The binder covers several strands and the neighbouring loops of its target, an Imm1 family immunity protein from Streptomyces (possibly one domain of it).

Target: MPLYLKSQSEVDSYLDEIFMEDSRSNSYADLAFQIVKDVPGDKMYAPAPDNMLSVGINFAAGYGGLIWYCDGSLSRQVSAEFGHDVAHHPWVSLNPDPPHRDPRVMSDASCPTFFDRISTVPLPVIHAVVEEYFHAGTGFRPAKVQWAKGYYTGELDAEVAEA

Starting binder, 81 residues: MILIAYDFDEYGIRVLSLREEGDDLYVLFSLRDGEIFVRLDEDGNLSAVEVEGDDEDEYRSAAFLSMFYFVIRRALDRFRR

Here is the predicted structure of the unmutated complex.
């Protein structure tokens, strides 16, 4: 079941646990985070989430990747504050100093698909971005990492990947 | 304000079939311990049409269903590219 993290201490404990158990329980993580105002009621339907921060991690390599997008009413707020493009594309992490060797970070473990090498960031960056996402509490695109246009599968737009 | 954390590997989710019918999308998923058949309507709302598994009430909940929205979004992007 999804976890409902309601305080900074709960978020800190969650992130600490994830990064500490990597070698023993799993070689990778395929996670997502969503900001909501309230715990969902007992409704028998789910409205489309208006924000998502997706995180893939390769623990052995020490790298991860991120995808962010918004939708619905949040997309109108994001468009007004940050522009139409930010609100109407999925965004993929971009590392100005990427690892020389592709760390093979999965963006969707079920398929699988992989982040491009230039999208992979060190684990401390992942930790900082998730903390920012919760602390801001808006669902807006995090500022602590660079972003480039891509797909919901975590792959970069062809033009960005060839630059 | 609340941060919801999802772990996509927890349930072994796989897309078995995807079918458009009018403005709706119907997706059958296998889980490690069951199956779920969902409807995504034109407004982006997910509902469970059919559920098979040990905890059917949990599988019909809004929180659990939201996880499948993300999986559907990944799958559609691959097929429509």
């Amino acid at each position: 079941m999804p976890l409902y993290l309601k305080s900074q201490s709960e978020v800190d404990s969650y992130l600490d646990e994830i990064f500490m158990e990597d070698s023993r329980s799993n070689s990778y993580a395929d996670l997502a985070f969503q900001i909501v105002k309230d715990v969902p009621g007992d409704k028998m339907y789910a409205p489309a989430p208006d924000n998502m921060l997706s995180v893939g991690i390769n623990f052995a390599a020490g790298y991860g990747g991120l995808i962010w997008y918004c939708d619905g009413s949040l997309s109108r707020q994001v468009s007004a504050e940050f522009g139409h493009d930010v609100a109407h594309h999925p965004w993929v992490s971009l590392n100005p100093d990427p690892p020389h060797r592709d760390p093979r970070v999965m963006s969707d473990a079920s398929c699988p698909t992989f982040f491009d090498r230039i999208s992979t960031v060190p684990l401390p960056v992942i930790h900082a971005v998730v903390e920012e996402y919760f602390h801001a509490g808006t669902g807006f695109r995090p500022a602590k990492v660079q972003w480039a246009k891509g797909y919901y599968t975590g792959e970069l737009d062809a033009e960005v990947a060839e630059a | 304000m609340i941060l919801i954390a999802y772990d996509f590997d927890e349930y072994g989710i796989r897309v078995l079939s995807l079918r458009e019918e009018g403005d709706d999308l119907y997706v059958l998923f296998s889980l490690r311990d069951g199956e779920i058949f969902v409807r995504l309507d034109e407004d982006g709302n997910l509902s469970a049409v059919e559920v098979e598994g040990d905890d059917e009430d949990e599988y019909r909940s809004a929180a659990f269903l939201s996880m499948f929205y993300f999986v559907i979004r990944r799958a559609l992007d691959r097929f429509r590219r």

All structures, and all verdicts on whether binding rises, falls or holds, are computed rather than measured. Each candidate makes replacements in the reference, the best design so far. Residues belong to the binder unless assigned to the target.

Problem. What happens to binding with E58→K/R78→E/R81→Y?

Solution. Predicted binding is roughly unchanged, so the reference stays. K58 leaves target M1, Y81 gives up target Y151 and a salt bridge to target E155, and E78 sits near the like-charged target D108. New packing elsewhere on target Y152 may compensate.

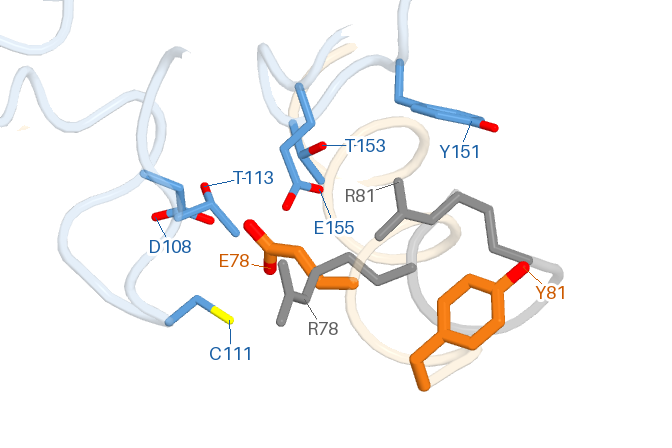
R78→E/R81→Y near target D108, Y151 and E155, with old side chains gray, new ones orange and target residues blue. These views use one predicted model apiece and draw its polar contacts as dashes; the text counts only contacts that most of the models share.

Problem. Is F8→V favourable?

Solution. Yes, it is predicted to be favourable, and becomes the reference. Valine loses target A32 but keeps target L31 and the backbone hydrogen bond to target D30, while A62 gains a backbone bond to target K43. A smaller, β-branched residue may fit better just beyond the first strand.

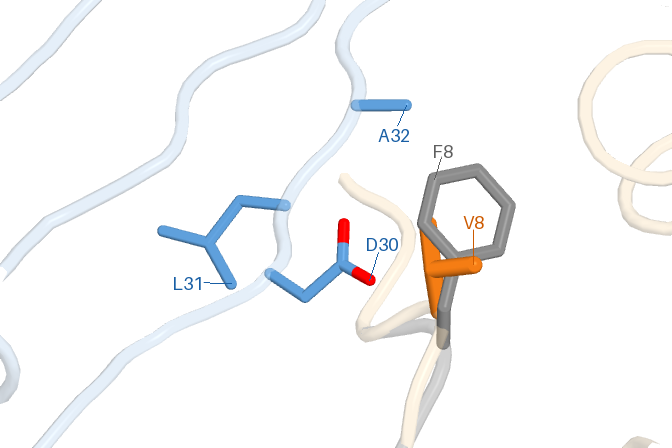
F8→V with target D30, L31 and A32.

Problem. Gain, loss or no change from Y6→F?

Solution. A predicted loss. Without its hydroxyl, this first-strand residue no longer hydrogen-bonds to target Q34, and it stops packing against target A32. The polar tip probably helps position the ring.

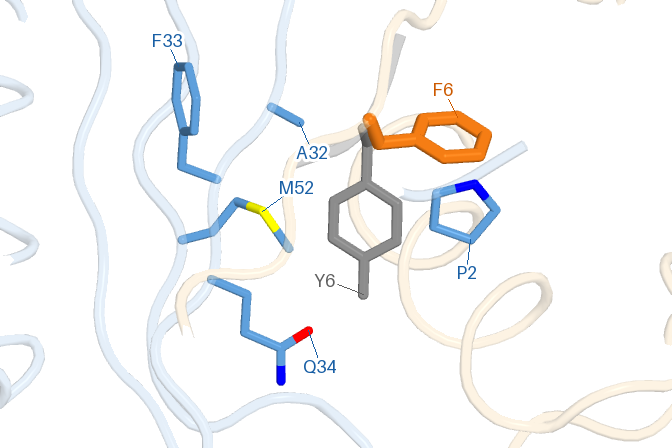
Y6→F with target P2, A32 and Q34.

Problem. What does Y6→L do to binding?

Solution. Decline, the prediction says. Leucine retains target P2 and the backbone bond to target A32, but loses the same side-chain contacts as phenylalanine. Hydrophobicity alone seems insufficient.

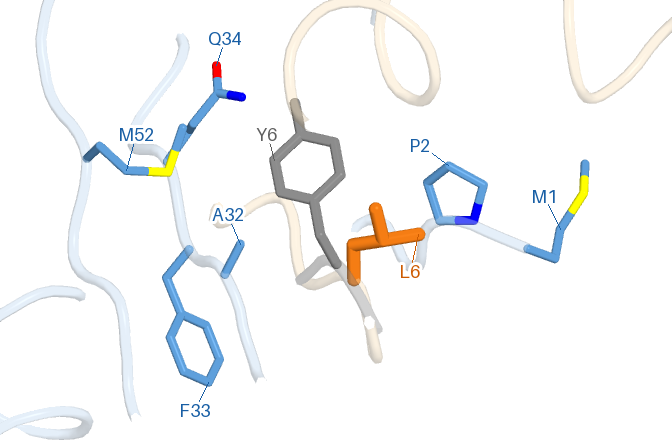
Y6→L with target P2, A32 and Q34.

Problem. How does binding respond to I2→F/L3→V/D77→N?

Solution. It is predicted to weaken greatly. In the first strand, F2 trades target Y4 for target K37, and V3 loses target F33, I35 and Y133. In the second helix, N77 preserves the aspartate's contacts. The strand looks more disturbed, but no replacement is isolated.

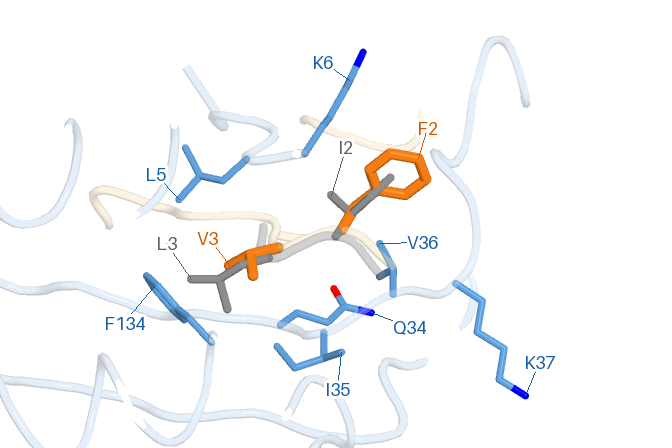
I2→F/L3→V with target L5, K6, V36 and F134.

Problem. Would Y69→S help binding?

Solution. No, it is predicted to be unfavourable. The second-helix tyrosine lies against target P47, A48 and P49, whereas serine makes no lasting contact. That proline-rich loop probably suits a broad ring.

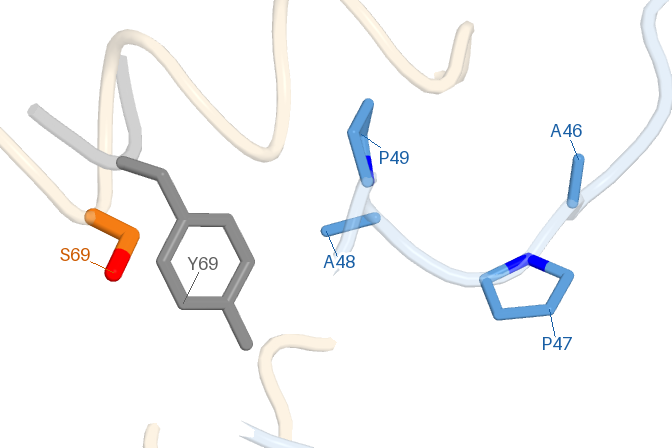
Y69→S with target P47, A48 and P49.

Problem. Is R73→L a gain, a loss or neither?

Solution. No real change is predicted, and arginine stays. Leucine forfeits a salt bridge to target D71 and a hydrogen bond to target Y152, yet still rests against target Y69 and Y152. Packing may matter more than charge at this helix position.

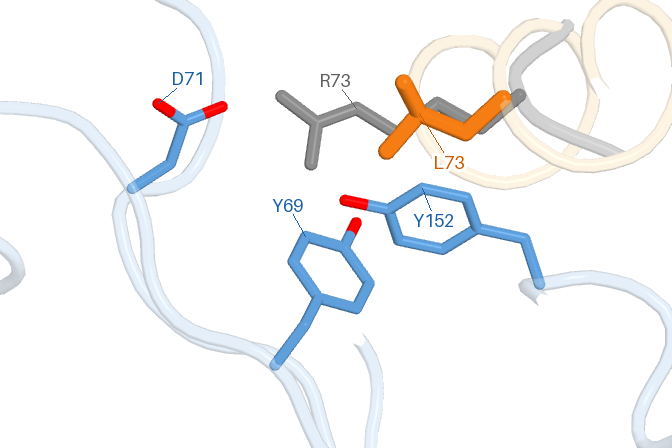
R73→L with target Y69, D71 and Y152.

Problem. Sum up the effect of Y6→D/E10→F/R78→Y.

Solution. A steep predicted decline. D6 loses the hydrogen bond to target Q34, F10 the one to the backbone of target M1, and Y78 the salt bridge to target D108. The result agrees with the earlier position 6 candidates, though each replacement could contribute.

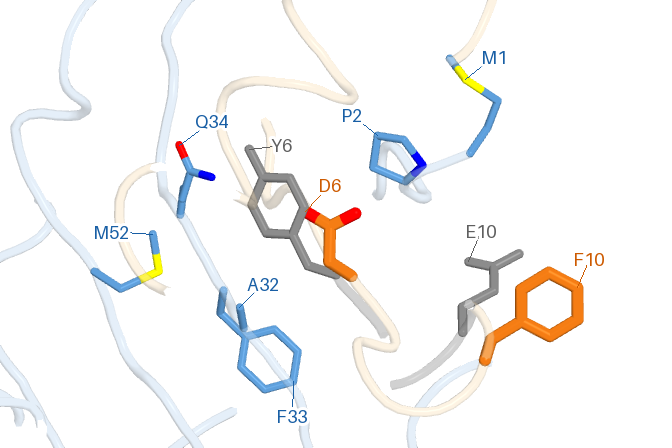
Y6→D/E10→F with target M1, A32 and Q34.

Problem. What becomes of binding with I2→L/L3→D/R74→K?

Solution. Modelled binding gets weaker. L2 keeps the isoleucine's partners, but D3 puts a charge beside target F134 and sheds most of the hydrophobic packing. In the second helix, K74 loses salt bridges to target D30 and D108. Either of these last two replacements could be responsible.

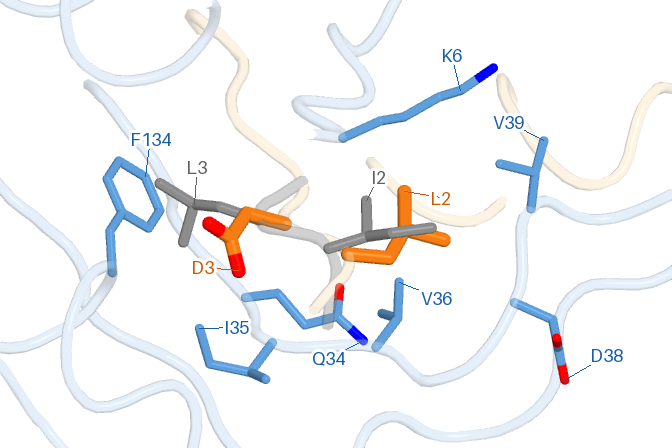
I2→L/L3→D with target K6, V36 and F134.

Problem. Is D7→H/S61→K/R81→M favourable?

Solution. No, it is predicted to be strongly unfavourable. H7 still touches target L31, and K61 finds no stable partner. M81 loses the salt bridge to target E155, but so did Y81 in a neutral candidate, so the cause may lie with the other replacements.

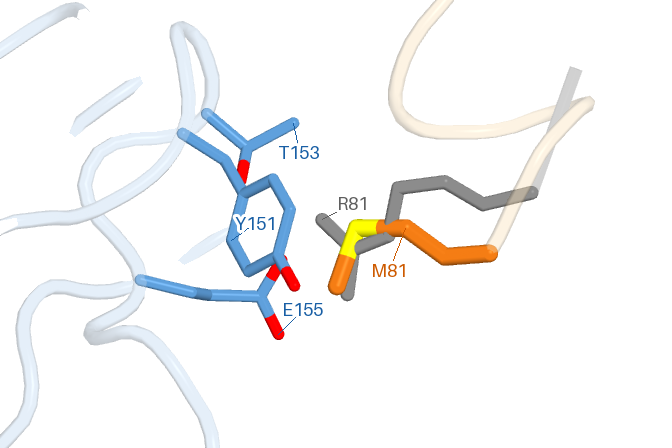
R81→M with target Y151, T153 and E155.

Problem. Does I2→A bring gain, loss or no change?

Solution. A computed loss. The backbone bond to target V36 survives, but packing against target Y4, K6, V36, D38 and V39 disappears. Strand pairing apparently needs a side chain filling this space too.

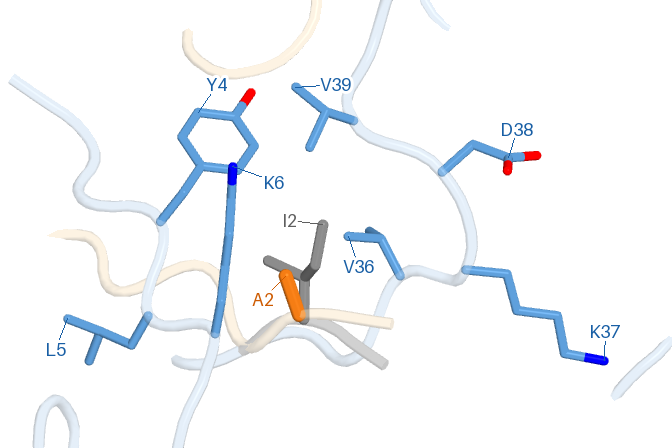
I2→A with target Y4, K6, V36 and V39.

Problem. Briefly, what follows from I2→F/D77→L/R78→I?

Solution. A large decline in predicted binding. F2 no longer packs against target V36, L77 loses target Y151 and the hydrogen bond to the backbone of target Y152, and I78 cannot form a salt bridge with target D108. Both candidates carrying F2 fare badly, although neither tests it alone.

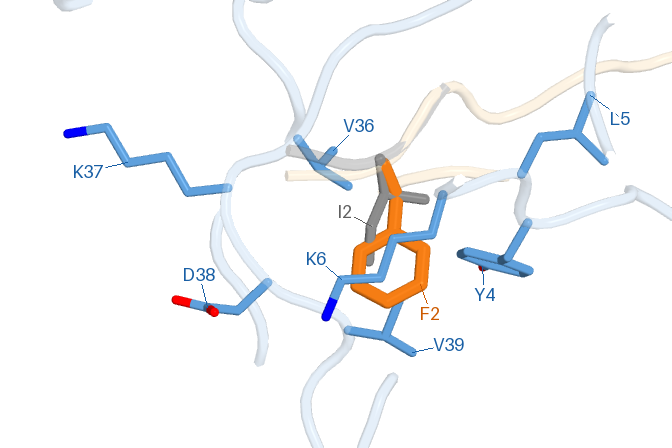
I2→F with target Y4, K6, V36 and V39.

Problem. What happens if we choose S61→Y?

Solution. Binding is expected to weaken sharply. The loop serine only grazes target M1, K43 and M44, and tyrosine makes no persistent contact, so local contacts do not explain the drop. Together with the K61 candidate, it hints that the loop tolerates bulk poorly.

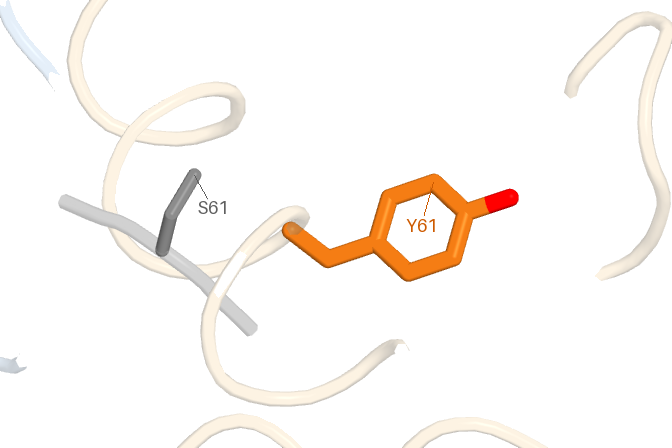
S61→Y, with the old binder laid onto the new pose and no target residue close enough to draw.

Problem. Does I2→D/E58→H/F70→Y favour binding?

Solution. No, the prediction is strongly unfavourable. H58 stays on target M1, and Y70 gains a hydrogen bond to target S54 while losing target Y69. D2 packs only against target K6 and brings a negative charge near target D38, making it a plausible but unproven cause.

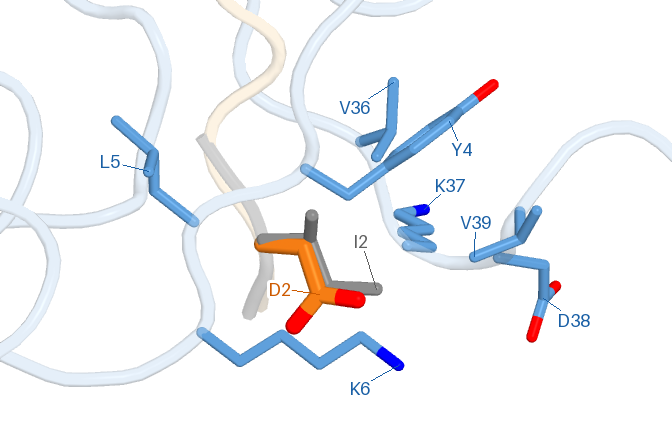
I2→D with target K6, V36 and D38.

Problem. Gain, loss or no change with L3→P?

Solution. Essentially no predicted change, so leucine stays. Proline loses target F33 and Y133 but keeps target L5, I35 and F134, along with a backbone bond to target L5. Leucine's full reach seems unnecessary.

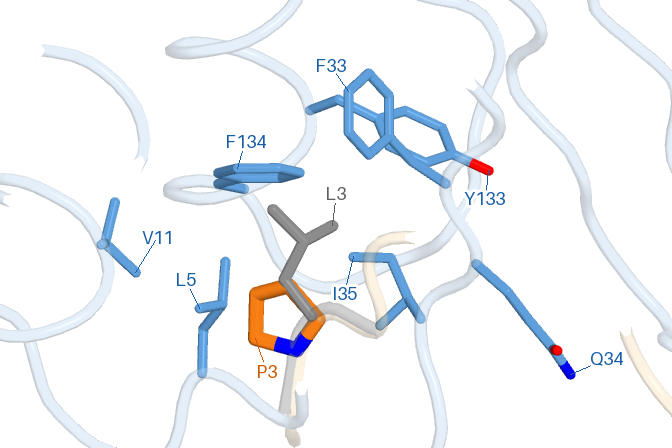
L3→P with target L5, F33, I35 and F134.

Problem. Give a verdict on the effect of A62→W.

Solution. Decline, as modelled. Tryptophan reaches from the second helix to target V36, V39, P40 and A46, but the backbone bond to target K43 goes, and I2 loses target V39. The added bulk may displace better contacts.

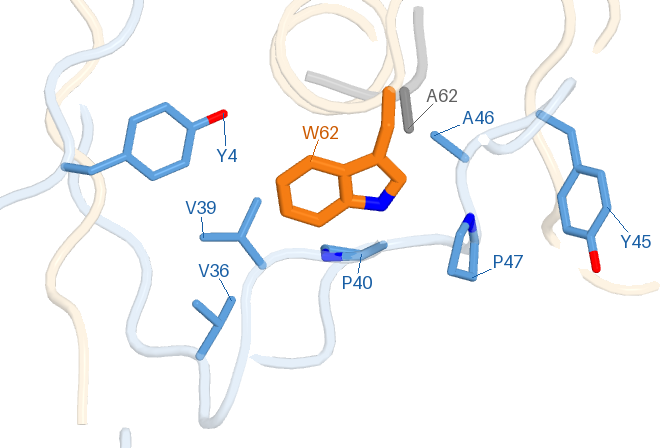
A62→W with target V36, V39, P40 and A46.

Problem. How does binding fare with L3→A/I4→R/D9→Q?

Solution. It is predicted to improve, making this the reference. R4 keeps the isoleucine's packing and adds hydrogen bonds to target Y4 and Q34, while Y6 loses its own bond to that glutamine. Q9 leaves target Y28 and hydrogen-bonds to target D30, possibly a better partner for an amide than for an acid. A3 retains target L5 and F134. The credit cannot be divided among them.

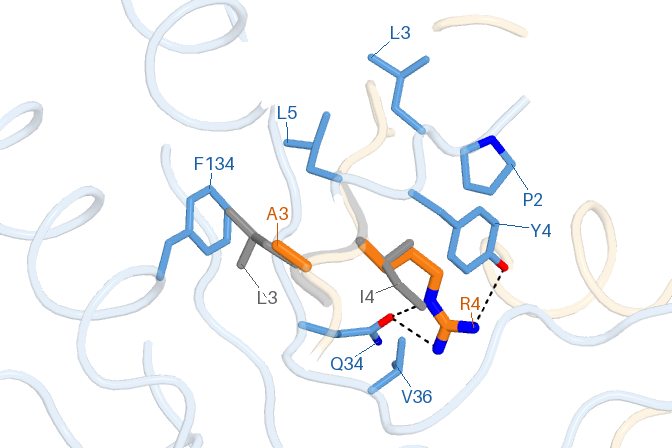
I4→R/L3→A with target Y4, L5, Q34 and F134.

The best design overall carries F8→V and L3→A/I4→R/D9→Q. It has a confidently modelled interface and is predicted to bind far better than the start.

Final binder: MIARAYDVQEYGIRVLSLREEGDDLYVLFSLRDGEIFVRLDEDGNLSAVEVEGDDEDEYRSAAFLSMFYFVIRRALDRFRR

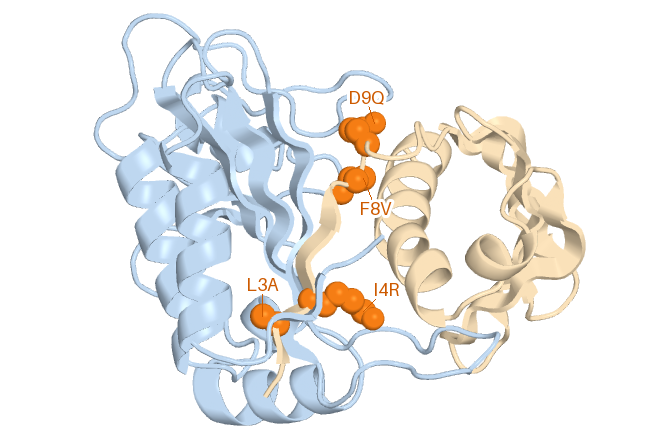
The final complex, target pale blue and binder pale orange, with side chains that differ from the start as orange spheres.

The predictions favour a first strand paired through its backbone with target L3, L5 and A32 to V36. Along it they prefer isoleucine at position 2 and tyrosine at 6, followed by a compact valine at 8. Position 3 can be small. Arginine at 4 and glutamine at 9 offer hydrogen bonds to target Y4, Q34 and D30, though they are supported only in combination with A3.

In the second helix, the predictions favour a large side chain such as tyrosine at 69, against target A48 and P49, while 73 accepts arginine or leucine beside target Y152. R74 facing the acidic target D30 and D108, and D77 against target Y152, seem worth keeping, although neither was changed alone. The replacements to avoid are those that shrink positions 2 or 69, remove the tyrosine at 6, or add bulk at 61 or 62.